Engineer: The target is an SseB family protein from Carbonactinospora thermoautotrophica: MSETGPEGLQNSMEAALARLVDGGDHLEFLQALAGSEVLLPQPEGHGEQTVLPIMQEQDGQQFIPAFTSTERLAEAGLADQEVVAVGGAELGAHWPADPLPLTLNPGSEISVAVPPEAMRALPNLLGS

The starting antibody Fv, numbered sequentially along each chain: VH: QVQLQQSGSELVRPGASVKLSCKASGYTFTRYYMHWVKQRPGQGLEWIGTIFPRSGKIYYDEKFKNKATLTVDTSSSTAFMQLSSLTSEDSAVYFCTRTPDGRSLSERLDYWGQGTLVTVSA VL: QAVVTQESALTTSPGETVTLTCRSSTGDVYELLFANWVQEKPDHFFTGLIGDFGERVPGVPARFSGSLIGHKAALTITGAQTEDESVYFCALRHKNILVFGGGTKLTVL

In silico complex, binder last:
């Protein structure tokens, strides 16, 4: 269940992001991610399976995008994009062997890149 | 090209205060935490505290929170540590070192200052 | 209150593989993901070697690698060289606190 946080934050995950980029604790952030849902863009015709989409930076580096709200999707020019909400811990449990980071809110002032090893650790951070 | 240039050695009396500096260059000062570390002769490293220049947020080790005061001047890209009420136990080499902010979640203590020797003598 | 423990000294020979370890008294496996490894060369010259998640600092020779082995963080030097004779410190992050180990003196004979 999402709530609008203070000062224009869209939910508790965005509050955790704001704390992180202001010098907050990395483990606290990863625990919040593990317990939160994020929005994954889905390519057309993905069927019943959730797809981990891959995007590419201008320098050729690849990443898996995720968004903390539909407002962040709209800011990225993806307002009409089909998405699926997935829990952070569930993403981590199925994080692929290929070592791509997850980038939250790519292009945003509150964008964060989560390394593959951190993603894979998320299932173990639930209930800690 | 990244450099952390620390101020020169200090010889001070017990009970006095000293303010050490660490001038950063070659990178965006507000995108990195600054840490301060103490090394006494023949001993390992002790973390004193950390300041994040963009927000001014500060974390101290409990042993140092009544000893050290961390500040920054973002216009000069300089971090400061003031040590107060000096005793002989404060005689040490003090280092500054940086880590990236949380945007990448990939911190590393990659660059260190050259150290500032503080000697407290009666 | 966390205590970080390292071997006090290790000896190796040129060309050999040596592994330094780092353990936290808390037993919290996840703080080992944030282990940093720092090298102290003579005259208090410190440089970073390994950052969070075992990532090598750019410019560090490829013979240095960071990993987890059991419930310890590990720094492995594959094909040690005489210039690797140094003191190596592990630093762990614990709730916004950096905690340094006592350092491992590596001798390369």
């Amino acid at each position: 269940m999402s709530e609008t946080g203070p000062e224009g934050l869209q939910n508790s995950m965005e509050a955790a992001l704001a704390r992180l980029v202001d010098g907050g604790d990395h483990l606290e952030f990863l625990q919040a991610l593990a317990g939160s849902e994020v929005l994954l863009p889905q390519p057309e015709g993905h069927g019943e399976q959730t797809v981990l989409p891959i995007m590419q930076e201008q320098d050729g580096q690849q990443f898996i995008p995720a968004f903390t709200s539909t407002e962040r999707l709209a800011e990225a020019g993806l307002a009409d994009q089909e998405v699926v909400a997935v829990g952070g811990a569930e993403l981590g449990a199925h994080w692929p062997a290929d070592p791509l980071p997850l980038t939250l809110n790519p292009g945003s002032e509150i964008s964060v890149a989560v390394p593959p090893e951190a993603m894979r650790a998320l299932p173990n951070l639930l209930g800690s | 090209q990244v450099q952390l240039q620390q101020s020169g050695s200090e010889l001070v009396r017990p009970g006095a205060s000293v303010k050490l500096s660490c001038k950063a260059s070659g990178y965006t000062f507000t995108r990195y935490y600054m840490h301060w570390v103490k090394q006494r002769p023949g001993q390992g490293l002790e973390w004193i505290g950390t300041i994040f220049p963009r927000s001014g947020k500060i974390y101290y080790d409990e042993k140092f929170k009544n000893k050290a005061t961390l500040t920054v001047d973002t216009s000069s890209s300089t971090a400061f540590m003031q040590l107060s009420s000096l005793t002989s136990e404060d005689s040490a080499v003090y280092f500054c070192t940086r880590t990236p902010d949380g945007r990448s979640l990939s911190e590393r203590l990659d660059y260190w200052g050259q150290g500032t020797l503080v000697t407290v003598s009666a | 209150q966390a205590v970080v423990t390292q071997e006090s000294a290790l000896t190796t020979s040129p060309g050999e593989t040596v592994t330094l370890t780092c353990r936290s008294s808390t037993g919290d496996v996840y703080e080992l993901l944030f282990a940093n490894w720092v090298q102290e060369k003579p005259d208090h010259f410190f440089t970073g070697l390994i950052g969070d998640f075992g990532e090598r600092v750019p410019g560090v020779p490829a013979r240095f690698s960071g990993s987890l082995i059991g419930h310890k963080a590990a720094l492995t030097i594959t094909g040690a060289q005489t210039e690797d004779e140094s003191v190596y410190f592990c630093a762990l992050r614990h709730k916004n606190i950096l905690v340094f180990g006592g350092g491992t003196k590596l001798t390369v004979l």

Analyst: All structures and binding outcomes here are computed predictions, not measurements.

Engineer: What happens with heavy Y33Q and K57Y? Y33, in CDR-H1, rests on target G23 and hydrogen-bonds to its backbone, while K57, in CDR-H2, grazes target D22.

Analyst: The pair is expected to hurt, and the model cannot place the mutant reliably. Losing either the ring on G23 or the positive charge near D22 could be responsible.

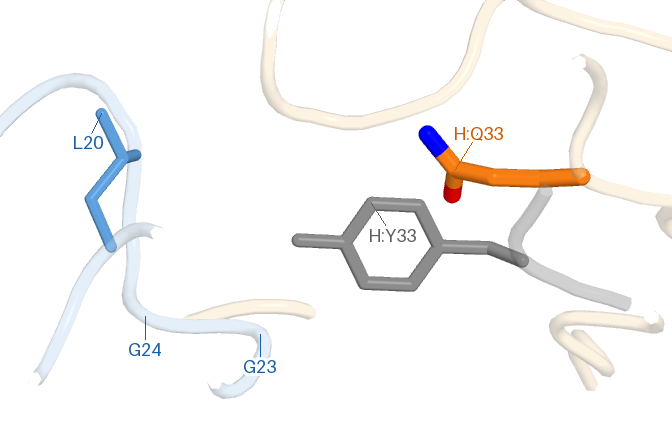
Heavy Y33Q near target L20, G23 and G24, with the old side chain gray, the new one orange and the target blue. Only one of the repeated predictions is pictured each time, with dashes for its possible hydrogen bonds; the text counts only contacts that most of the models share.

Engineer: How about heavy Y59K with L105M? Y59, in CDR-H2, hydrogen-bonds to the target's G23 backbone. L105, in CDR-H3, nestles among target L20, H26, F29, L30, V112, V114 and P115.

Analyst: This mutant is far less likely to bind, by the model. No dependable binding arrangement emerges. Longer, flexible methionine may fit that largely hydrophobic patch poorly, though lysine could share the blame.

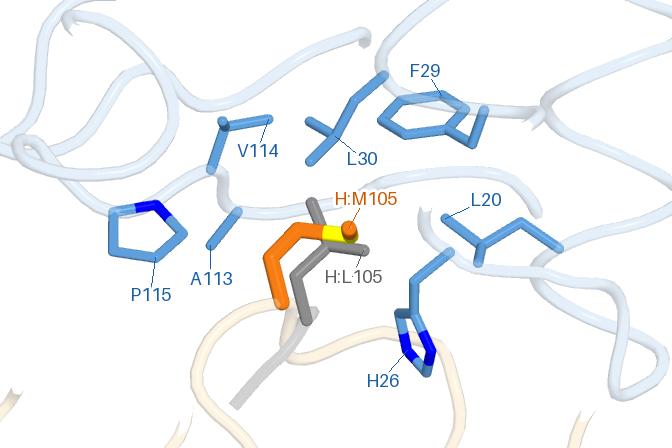
Heavy L105M among target L20, H26, F29, L30, A113, V114 and P115.

Engineer: And heavy S55N with S104T? The serines only brush target D22 and A113, respectively.

Analyst: Together they are expected to help, and both enter the baseline. The new side chains remain peripheral, while heavy L105 loses target P115 and heavy E107 loses its hydrogen bond to target H26. The contacts don't explain the gain.

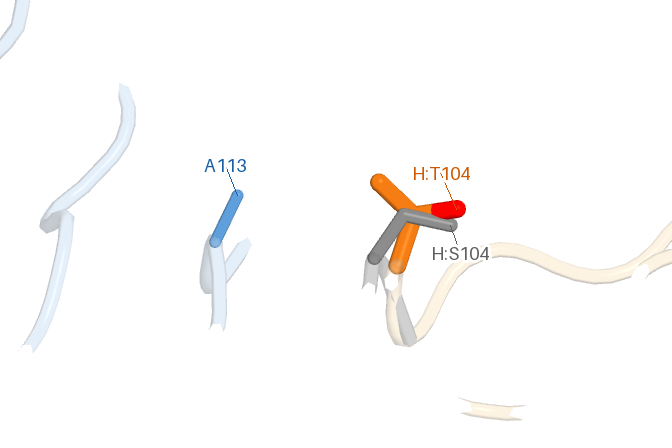
Heavy S104T beside target A113.

Engineer: What about heavy Y59N and E107N? Y59 has its bond to target G23, and E107, in CDR-H3, lies against target H26.

Analyst: Predicted binding is about the same, so the baseline stays. N59 has no lasting contact and N107 hardly reaches H26. However, light N96 gains a hydrogen bond to the G23 backbone, which may compensate, and heavy L105 trades target V112 for L30.

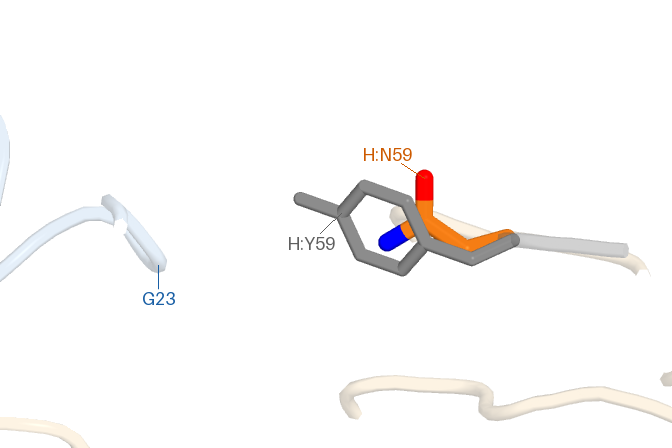
Heavy Y59N near target G23.

Engineer: Suppose we take heavy L105V and E107D. L105 currently contacts target L20, H26, F29, V112 and V114, and E107 leans on H26.

Analyst: The model makes this mutant more likely to bind, and it becomes the baseline. V105 sits against H26, F29 and L30 and forms a backbone-to-backbone hydrogen bond with target A113. D107 hydrogen-bonds to H26. Shorter side chains may let the loop settle closer, but neither mutation can be credited alone.

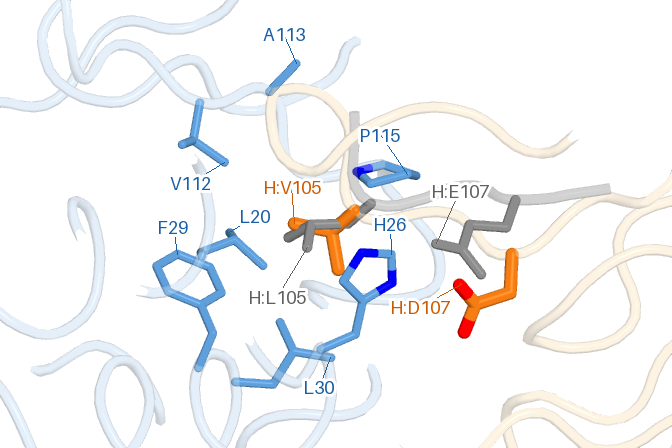
Heavy L105V and E107D with target L20, H26, F29, L30, V112, A113 and P115.

Engineer: What does heavy G102N do? This CDR-H3 glycine makes only glancing contact with target L20, H26 and V112.

Analyst: It is expected to help greatly and is carried forward. N102 lies against L20 and hydrogen-bonds to H26 and to the backbones of target L20 and G24. Its amide can both donate and accept hydrogen bonds, probably satisfying polar groups that glycine leaves unused. That apparently outweighs two lost bonds, from heavy R54 to target V21 and light K95 to target D25.

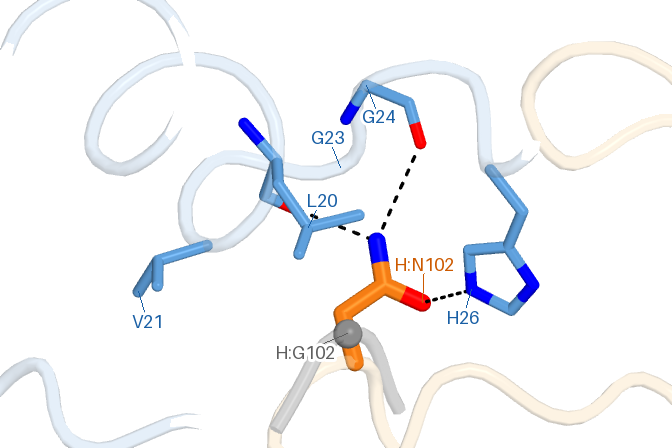
Heavy G102N with target L20, V21, G23, G24 and H26.

Engineer: Consider heavy T104S with light N96H. T104 skims target H26, A113 and P115. N96, in CDR-L3, hydrogen-bonds to the target's G23 backbone.

Analyst: These are expected to hurt badly. H96 keeps the bond and adds contact with target G24, and heavy K57 gains a bond to the target's D22 backbone. But heavy D107 loses its H26 bond, and light E55 leaves target E117. Threonine's methyl may steady CDR-H3, or histidine may crowd the target loop; the contacts don't settle it.

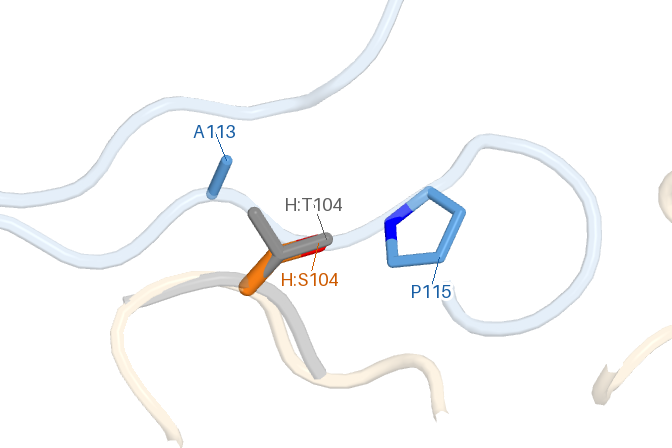
Heavy T104S near target A113 and P115.

Engineer: And heavy S106N, where the CDR-H3 serine just reaches target H26?

Analyst: Binding is less likely, by the model. N106 meets target P115, while neighboring heavy D107 loses its bond to H26. The larger side chain may nudge the loop out of position.

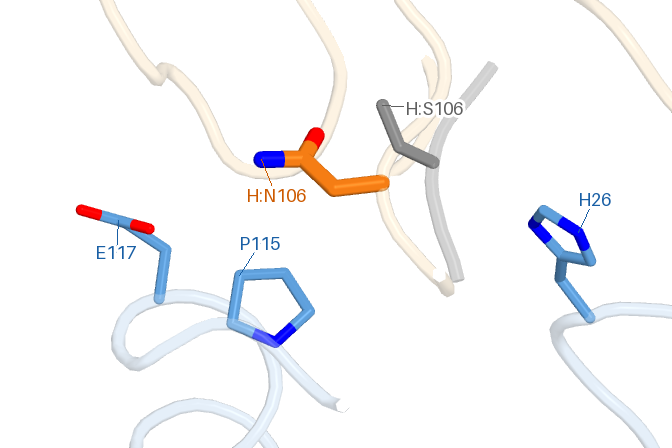
Heavy S106N with target H26, P115 and E117.

Engineer: In CDR-L1, what about light L33F and F34V? L33 grazes target L125, and F34 covers target H26, L27 and L30.

Analyst: The combination is expected to hurt. F33 takes over those helix residues, V34 has no stable contact, and light L32 picks up L125. Meanwhile, light F53 loses target A121, light E55 loses target E117, and heavy D107 loses its H26 bond. Moving the ring seems to preserve local packing at a cost to the surrounding fit.

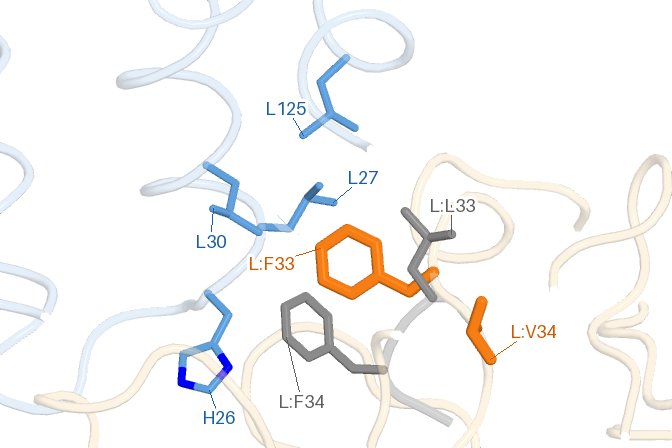
Light L33F and F34V with target H26, L27, L30 and L125.

Engineer: How does heavy R103W fare? The backbone of this CDR-H3 arginine hydrogen-bonds to that of target A113.

Analyst: By the model, it is much less likely to bind, and its placement becomes uncertain. A bulky, rigid indole may be unable to lie along the target strand as flexible arginine does, disrupting the backbone pairing.

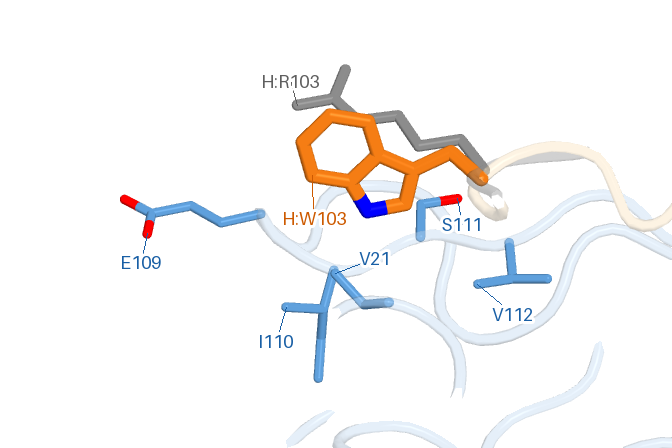
Heavy R103W near target V21, E109, I110, S111 and V112.

Engineer: What about light F53Y? The CDR-L2 phenylalanine rests on target L30, E117, A118 and A121.

Analyst: The added hydroxyl is expected to hurt. Y53 keeps the other contacts but loses A121, suggesting that this mostly nonpolar spot accommodates a polar tip poorly.

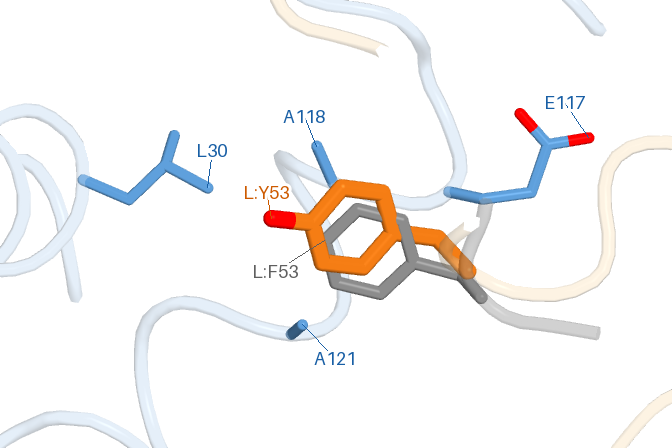
Light F53Y with target L30, E117, A118 and A121.

Engineer: Now take heavy V105D with light F53L. V105 contacts target H26, F29 and L30 and pairs with the A113 backbone, while F53 spans target L30, E117, A118 and A121.

Analyst: This mutant is far less likely to bind, by the model, which finds no convincing way to seat it. Burying aspartate's charge against hydrophobic residues is probably costly, and leucine offers less surface than the ring. Their effects can't be separated.

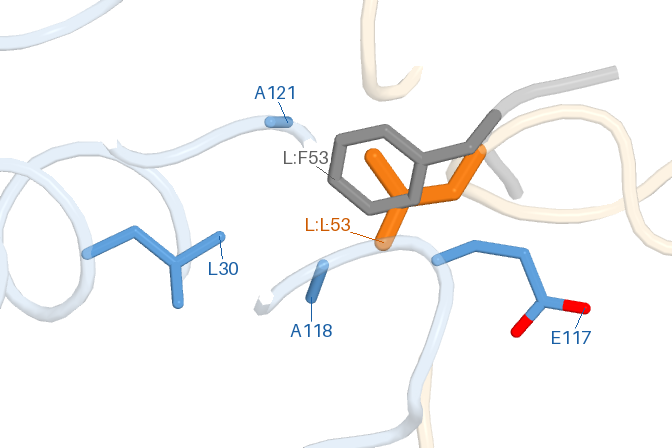
Light F53L near target L30, E117, A118 and A121.

Engineer: And heavy Y33I? In the current baseline, Y33 has no persistent target contact.

Analyst: It is expected to help and joins the baseline. I33 makes no steady contact either, but heavy F52 now rests on target G23, and heavy R54 lies against target V21 and regains its backbone bond. Heavy D107 loses its H26 bond. The benefit looks indirect, perhaps because isoleucine lets CDR-H2 settle against the target.

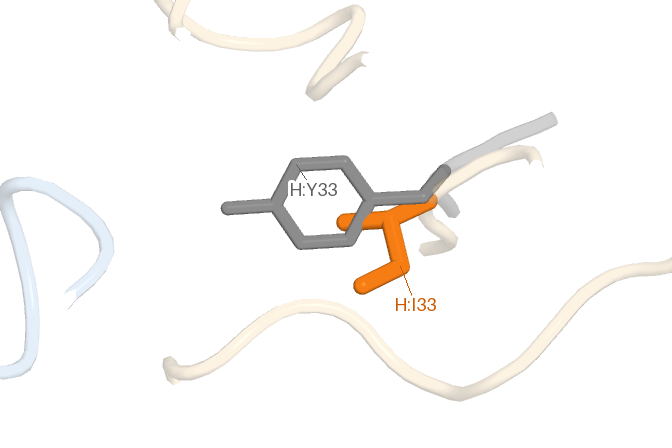
Heavy Y33I, with no target residue close enough to be drawn.

Engineer: What happens with light E55R? This CDR-L2 glutamate lies against target E117, bringing like charges together.

Analyst: The likelihood of binding is essentially unchanged, by the model, so E55 stays. R55 contacts target P115 and E117 without forming a salt bridge. Perhaps water already screens the repulsion.

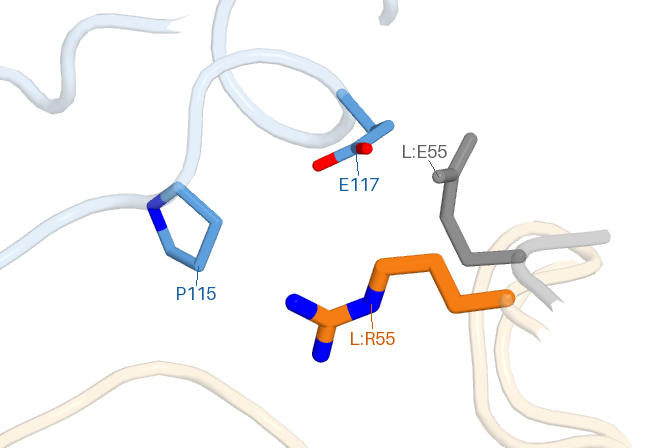
Light E55R with target P115 and E117.

Engineer: Which design comes out best overall?

Analyst: The one with heavy Y33I, S55N, G102N, S104T, L105V and E107D and the original light chain. Its modeled interface is confident, and it is predicted to be far more likely to bind than the start: VH: QVQLQQSGSELVRPGASVKLSCKASGYTFTRYIMHWVKQRPGQGLEWIGTIFPRNGKIYYDEKFKNKATLTVDTSSSTAFMQLSSLTSEDSAVYFCTRTPDNRTVSDRLDYWGQGTLVTVSA VL: QAVVTQESALTTSPGETVTLTCRSSTGDVYELLFANWVQEKPDHFFTGLIGDFGERVPGVPARFSGSLIGHKAALTITGAQTEDESVYFCALRHKNILVFGGGTKLTVL

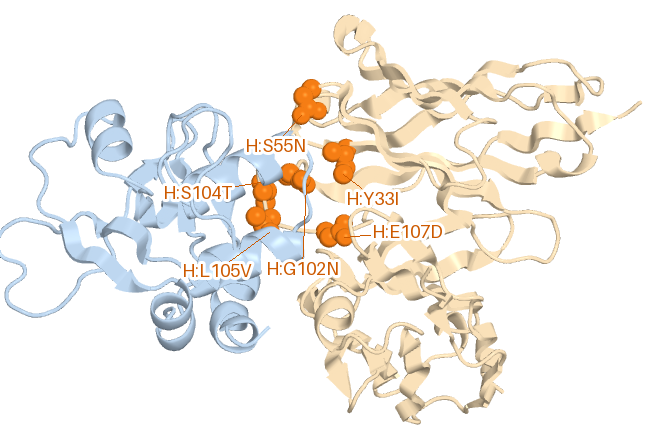
The final complex, with the target pale blue, the binder pale orange and side chains that differ from the start as orange spheres.

Engineer: So what does this target want from a binder?

Analyst: The predictions favor a CDR-H3 that combines hydrogen bonding with compact hydrophobic packing. Heavy N102 supplies an amide for target L20, G24 and H26, and heavy V105 fits against H26, F29 and L30. Heavy R103 reaches the target's E109 and S111 backbones, and both R103 and V105 pair with target A113.

Around that core, heavy F52, R54, N55 and Y59 engage the target's V21 to G23 stretch, and heavy K57 forms a salt bridge with D22. Isoleucine is preferred to tyrosine at heavy 33. Light Y30, F34 and F53 lay aromatic rings on the target's helices, with Y30 reaching L27 and L125 and the phenylalanines sharing L30.

The model disfavors tryptophan at heavy 103, asparagine at heavy 106, tyrosine at light 53 and shifting the ring from light 34 to 33. Methionine or aspartate at heavy 105 and undoing heavy T104 are also suspect, though each appears only alongside another mutation.